# Redesigning a minibinder against a Cytophaga response regulator

The target is a two-component response regulator from Cytophaga hutchinsonii, or possibly one domain of it.

Target sequence: MADTRKIDSVLLIDDDDIVNFLNTTIIRMTHRVEEIQSVTSGNAAINKLNELYAAGRWPSIICIDINMPGINGWELIDLFKQHFQPMKNKSIVCLLSSSLDPRDQAKAEASDWVDYYVSKPLTANALNNLYNKVLN

Starting minibinder: MPEDKIERAFRLLRKLFASFFDEDVADEFVSLVYEIFKARRKKGKTKDPYERFEKFLDGMDPESRELAREFAEDLLEFLEKKFQ

In silico complex, binder last:
Amino acid sequence: MADTRKIDSVLLIDDDDIVNFLNTTIIRMTHRVEEIQSVTSGNAAINKLNELYAAGRWPSIICIDINMPGINGWELIDLFKQHFQPMKNKSIVCLLSSSLDPRDQAKAEASDWVDYYVSKPLTANALNNLYNKVLN
Amino acid sequence: MPEDKIERAFRLLRKLFASFFDEDVADEFVSLVYEIFKARRKKGKTKDPYERFEKFLDGMDPESRELAREFAEDLLEFLEKKFQ
């Protein structure tokens, strides 16, 4: 219940900086995460992940908005498969959507690169599930 | 445009705050924060939304009060910078 163990880092990927702000704020208020970073595009996400990979700071949790212009969340998952295969299962990957679509739910359940599919913004319950999954 | 984005921000805030508290509390919190935001944008010197917000906070337990206050302050600062 009152688990005080810290999560090393979270990467938030959403083209909406308001959503990134709200998610960052709630995560910060849990006092459970050491580092929170956000980017606003799929291209920026790839650049950030390359940087983190080279620095040995791969994120513990990656939260991805499905509906981004340009590279959407599913296309970003495909890029993860292509470029970061060694990091498979090194992050808990959570897909976020403003409206939960059964087709996306089914696709997320079928993917071994996606751990959760939840509505945005991240709620207290969703965060607790993510933290528990990282910590087992 | 900006107003559409502001409206969406407060809808998301309501959903988020409701995950910590019941819906009636979340609705009142969001309404009060929105009134403070509007008062700040219009450069009006009114204390009424702030006084109502403090009274609302006084009705909460101390831990919830601290959370709500910090959340509101961070949100207002962010929105004011974004939508000047």

Every structure and binding outcome here is a computer prediction, with nothing measured at the bench.

## Design 1: S19N and D58E

Combining S19N and D58E gives a poorer predicted binder. On the binder's first helix, Asn19 keeps serine's hydrogen bond to the target's Ala124 backbone and also reaches Ile26. Position 58, on the third helix, stays off the interface. Elsewhere, binder Lys15 and Asp74 lose polar links to the target, but neither change can be blamed individually.

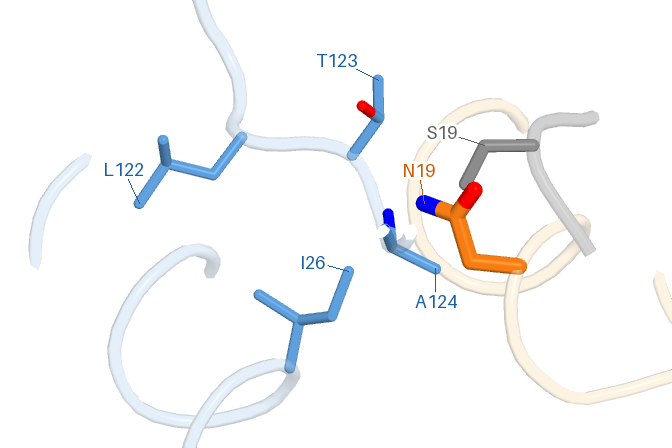
S19N near target Ile26, Thr123 and Ala124, with the old side chain gray, the new one orange and target residues blue. Throughout, dashed lines are the polar contacts of just the one model drawn; some don't hold up in repeat predictions, and the text doesn't count them.

## Design 2: D74A and L75S

With D74A and L75S on the fourth helix, the design is a better predicted binder. Binder Asp74 forms a salt bridge with the target's Arg28, whereas Ala74 rests against its Phe21. Ser75 keeps leucine's contact with that ring. Small side chains may let the helix settle closer, though the changes are not tested separately. Both enter the parent sequence.

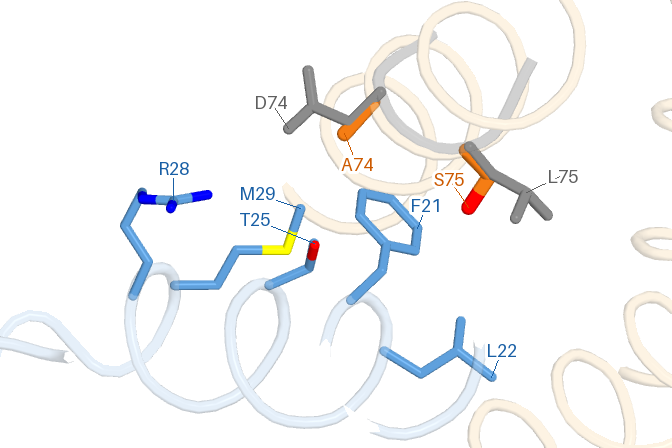
D74A and L75S beside target Phe21, Thr25 and Arg28.

## Design 3: L12R

L12R makes a far poorer predicted binder. Leu12, on the binder's first helix, lies against the target's Leu22. Arginine instead meets Ile18 and pairs with Asp16, while the pose shifts and binder Arg8 loses its own salt bridge to Asp16. The new charge pair apparently cannot replace the hydrophobic fit.

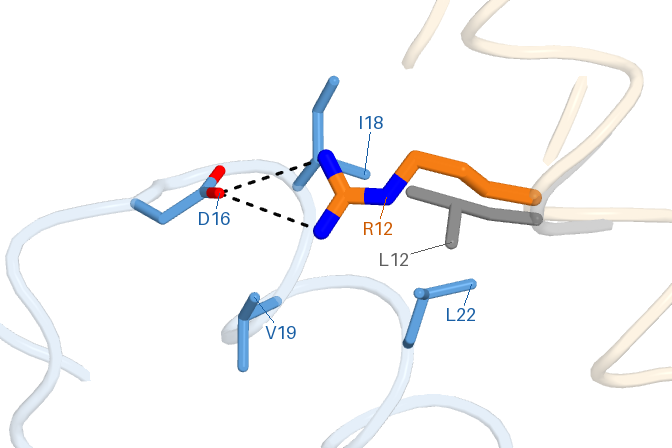
L12R near target Asp16, Ile18 and Leu22, with the old binder laid onto the new pose.

## Design 4: L16I, F78Y and F83N

Predicted binding is poorer with L16I, F78Y and F83N. Binder Ile16 keeps the target's Leu22 and Ile26 and adds Pro121, while Tyr78 gains hydrogen bonding to Asp17. However, Asn83 gives up a faint contact with the target's Ile18, and binder Lys82 stops nestling against Asp17 and Ile18. Losses at the binder's tail may outweigh the gains.

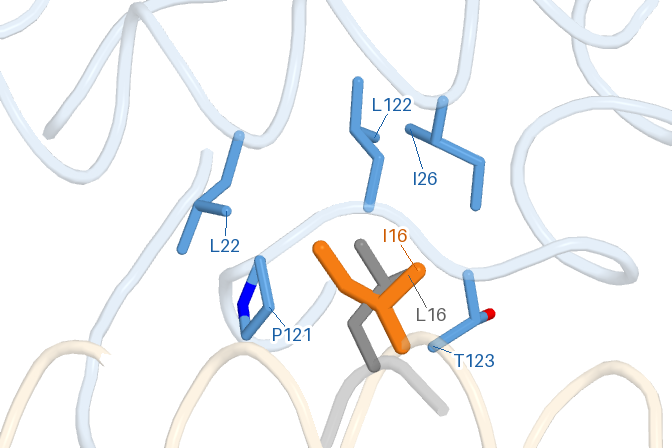
L16I among target Leu22, Ile26 and Pro121.

## Design 5: L12S

The L12S design is a much poorer predicted binder. Where leucine sits firmly against the target's Leu22, serine only grazes Leu22 and Pro121. Binder Arg8 and Lys15 also lose their polar links, suggesting that Leu12 helps seat the first helix.

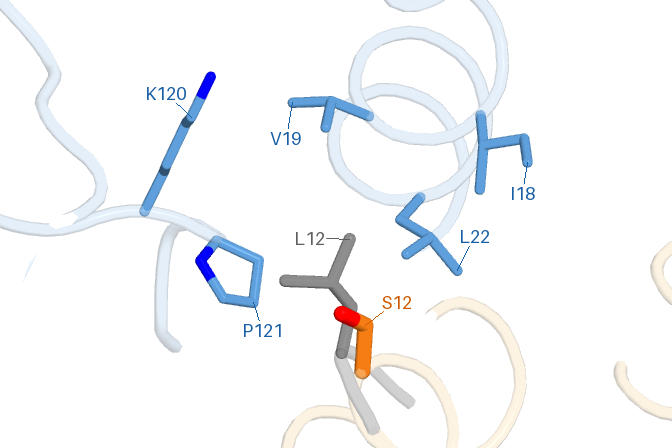
L12S facing target Leu22 and Pro121.

## Design 6: K42R

K42R leaves predicted binding about the same. This position on the binder's second helix makes no lasting target contact with either residue, and the charge is preserved. Lys42 stays.

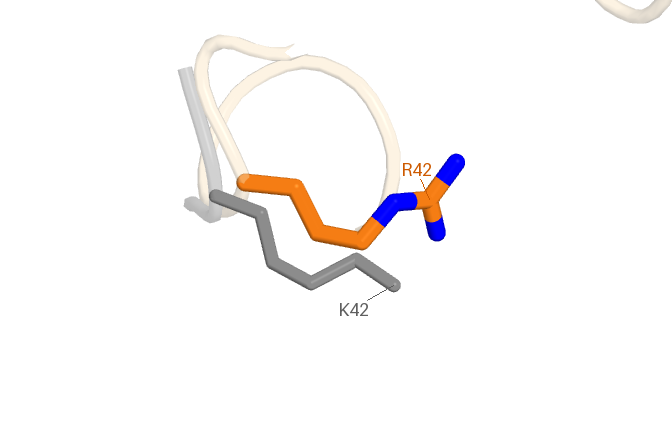
K42R, with no target residue near enough to be drawn.

## Design 7: A74F and S75D

A74F with S75D yields a far poorer predicted binder. Binder Phe74 spreads over the target's Phe21, Thr25 and Arg28, more than alanine reaches, but Asp75 keeps little of serine's contact with Phe21. Extra bulk could prop the helix away, or a negative charge could be costly beside the aromatic ring.

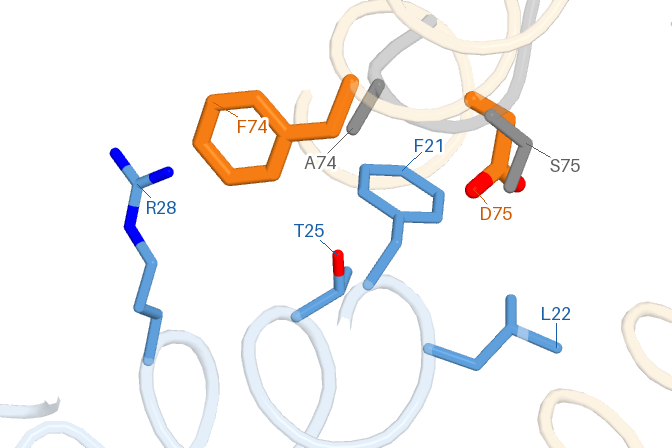
A74F and S75D near target Phe21, Thr25 and Arg28.

## Design 8: L67M

Predicted binding hardly moves with L67M. Leu67, on the binder's fourth helix, brushes the target's Met29, and methionine brushes both Met29 and Ile26. Such light contacts seem to count for little, and leucine remains.

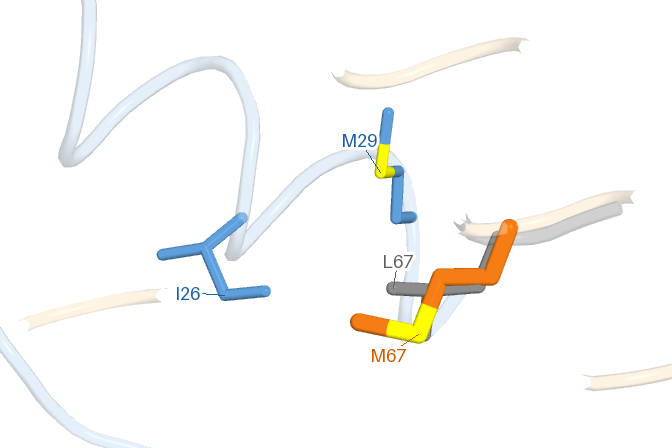
L67M beside target Ile26 and Met29.

## Design 9: E70S

E70S is neither a better nor a poorer predicted binder. Glutamate and serine both just skim the target's Met29, so the charge at this spot on the binder's fourth helix appears dispensable. The parent sequence keeps Glu70.

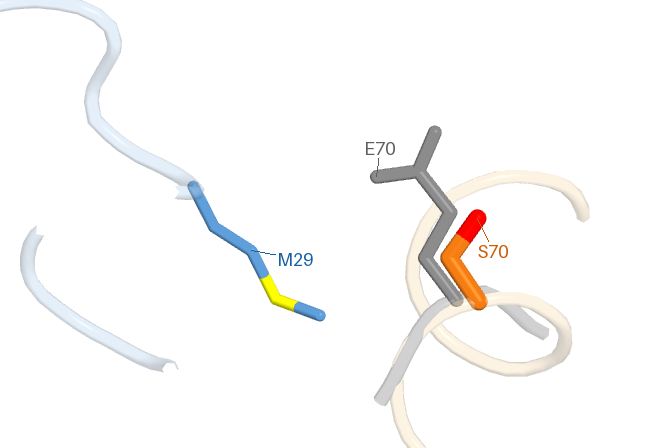
E70S next to target Met29.

## Design 10: R8Y and F78I

Together, R8Y and F78I produce a much poorer predicted binder. Binder Tyr8 replaces arginine's salt bridge to the target's Asp16 with a hydrogen bond. On the fourth helix, Phe78 covers the target's Asp17, Ile18 and Phe21, but isoleucine reaches only Phe21. Either loss could explain the drop.

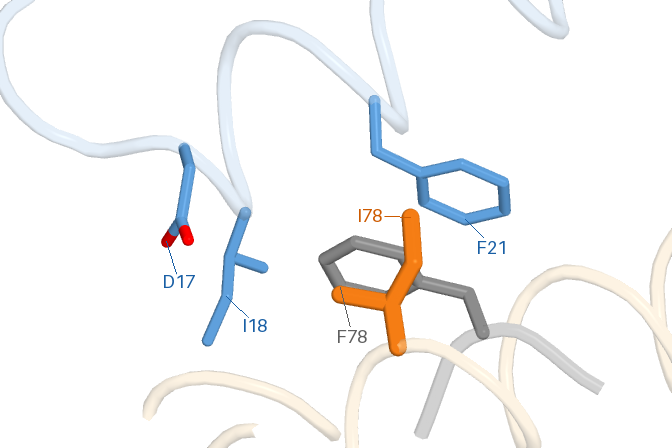
F78I near target Asp17, Ile18 and Phe21.

## Design 11: F83K

F83K is a poorer predicted binder. Phe83, near the binder's end, touches the target's Ile18 only lightly, and lysine makes no lasting contact. Binder Lys82 again loses its close fit against Asp17 and Ile18, as in the design containing F83N. The phenylalanine may hold its neighbor in place.

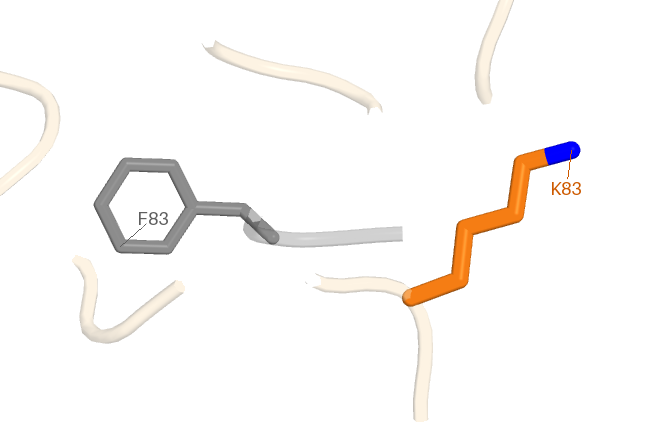
F83K, with the old binder laid onto the new pose and no target residue near enough to be drawn.

## Design 12: L12V and K15D

Pairing L12V with K15D gives a far poorer predicted binder. Binder Val12 still meets the target's Leu22 and adds Val19. Asp15 stays against Pro121 but lacks lysine's hydrogen bond to the target's Lys120 backbone, and binder Arg8 loses its salt bridge. The shorter side chain at 12, the charge reversal at 15, or both may be responsible.

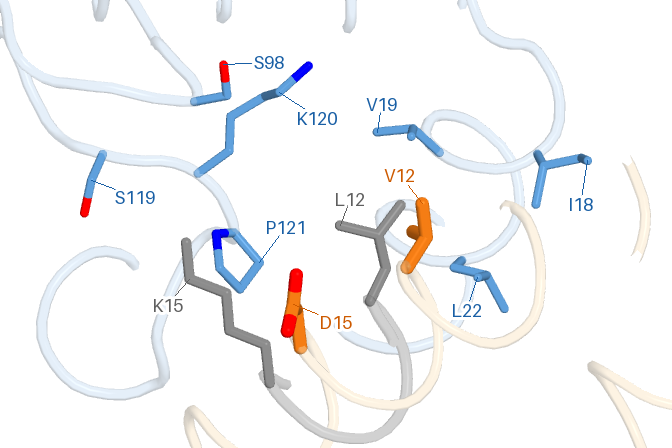
L12V and K15D near target Val19, Leu22, Lys120 and Pro121.

## Design 13: L12A

L12A on its own is a far poorer predicted binder. Alanine scarcely reaches the target's Leu22, which leucine contacts well. Because alanine is nonpolar and favors helices, the likely problem is too little side chain to fill the space.

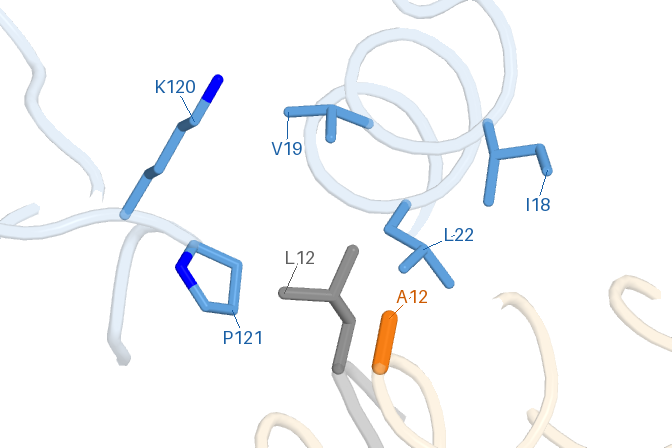
L12A facing target Leu22 and its neighbors.

## Design 14: E70F

With E70F, predicted binding is essentially unchanged. The binder's new ring lies against the target's Thr25 and Met29, where glutamate only skims Met29. The added contact brings no evident benefit, so Glu70 stays.

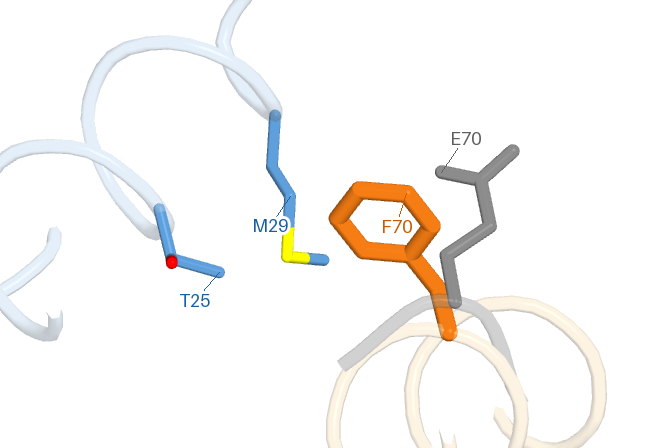
E70F against target Thr25 and Met29.

## Design 15: L16A

L16A makes a better predicted binder. Leu16, on the binder's first helix, contacts the target's Leu22 and Ile26, while alanine keeps only Ile26. The contacts alone do not explain the gain, though less bulk may let the helix sit more comfortably. Ala16 joins the parent sequence.

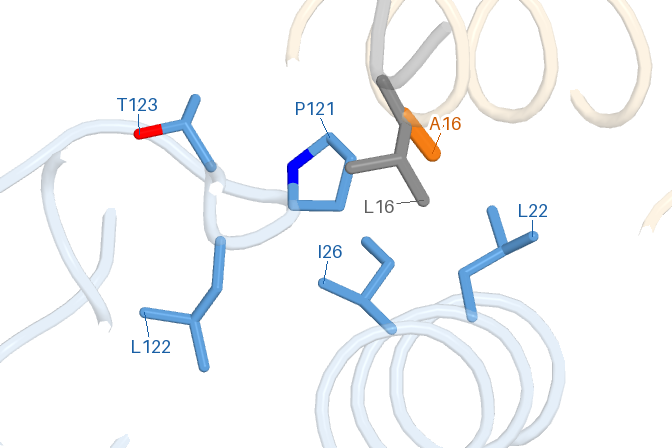
L16A near target Leu22 and Ile26.

## Design 16: F71Q and K82Y

The design with F71Q and K82Y is a much poorer predicted binder. Binder Phe71 spans the target's Leu22, Thr25 and Met29, but glutamine retains only Thr25. Tyr82 still meets the target's Ile18 but cannot form lysine's salt bridge with Asp17. The fourth helix thus loses both hydrophobic cover and a charge pair, and either may matter.

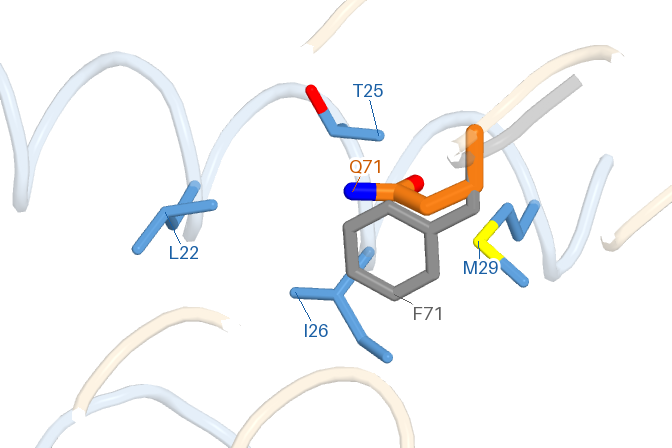
F71Q among target Leu22, Thr25, Ile26 and Met29.

## Design 17: A9G, F20N and K82Q

A9G, F20N and K82Q add up to a far poorer predicted binder, with a shifted pose. Binder Gly9 keeps little of alanine's contact with the target's Ile18. Asn20 hydrogen-bonds to the backbone of the target's Leu122 and Ala124 but abandons Ile26, which phenylalanine covers. Gln82 loses the salt bridge to the target's Asp17. The new hydrogen bonding does not seem to repay these combined losses.

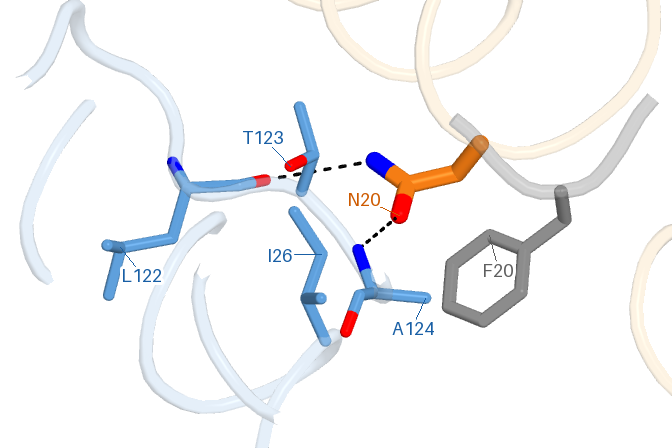
F20N near target Ile26, Leu122, Thr123 and Ala124.

## Design 18: P2I, F17I and S19N

A better predicted binder comes from P2I, F17I and S19N. Binder positions 2 and 17 stay off the target before and after. Asn19 keeps serine's hydrogen bond to the target's Ala124 backbone and adds one to Leu122. Binder Ala16 now reaches the target's Leu22, while Lys15 loses its backbone hydrogen bond.

S19N also appears in the poorer first design, where it does not bond to Leu122. Its value may depend on its surroundings, including the smaller residue now at 16, but the other changes could act indirectly. All three enter the parent sequence.

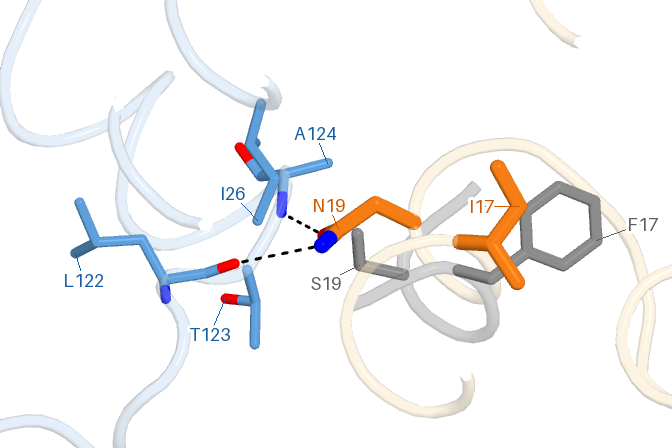
S19N and F17I, with target Ile26, Leu122, Thr123 and Ala124.

## Design 19: F20H

F20H results in a poorer predicted binder. Binder Phe20 rests against the target's Ile26 and Met29, whereas histidine holds no lasting contact. Gains at binder Lys15, Ala16 and Phe71 do not compensate, suggesting that this patch prefers a nonpolar ring.

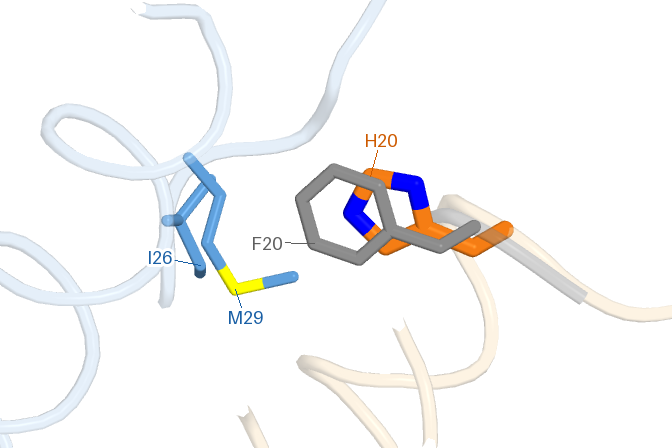
F20H beside target Ile26 and Met29.

## The final sequence

The best design overall is design 18, which carries P2I, L16A, F17I, S19N, D74A and L75S. It is a far better predicted binder than the start, and its interface is modelled with confidence.

Final minibinder: MIEDKIERAFRLLRKAIANFFDEDVADEFVSLVYEIFKARRKKGKTKDPYERFEKFLDGMDPESRELAREFAEASLEFLEKKFQ

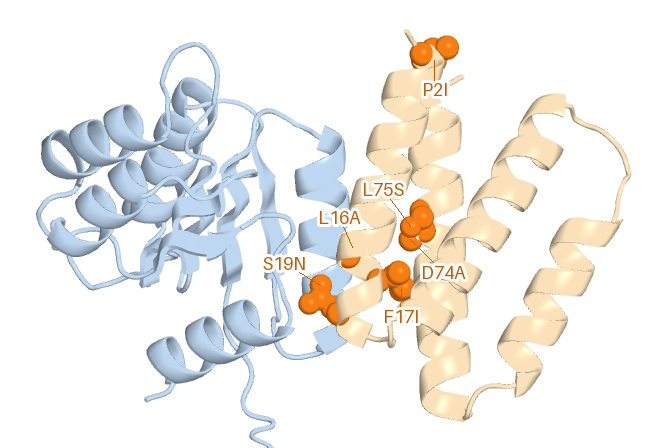
The final complex, with the target pale blue, the binder pale orange and side chains that differ from the start as orange spheres.

## What this target wants from a binder

The predictions favor hydrophobic cover for the target's Ile18, Phe21, Leu22, Ile26 and Met29, supplied by the binder's first and fourth helices. They favor keeping binder Leu12: every replacement fares far worse, although it is not a steady contact in the final model. Binder Phe20 and Phe83 also look worth keeping, as do Phe71 and Phe78, which are only changed in combination.

Small side chains are favored at binder position 16 and at the 74–75 pair facing the target's Phe21. Around the edge, the best model pairs binder Arg8 with the target's Asp16 and binder Lys82 with its Asp17. Binder Asn19 bonds to the backbone of the target's Leu122 and Ala124, with a benefit that may depend on context. Binder positions 42, 67 and 70 tolerate the changes tried.

The predictions argue against shrinking or charging binder position 12, putting polar residues at 20 or 83, and combining bulk at 74 with a negative charge at 75.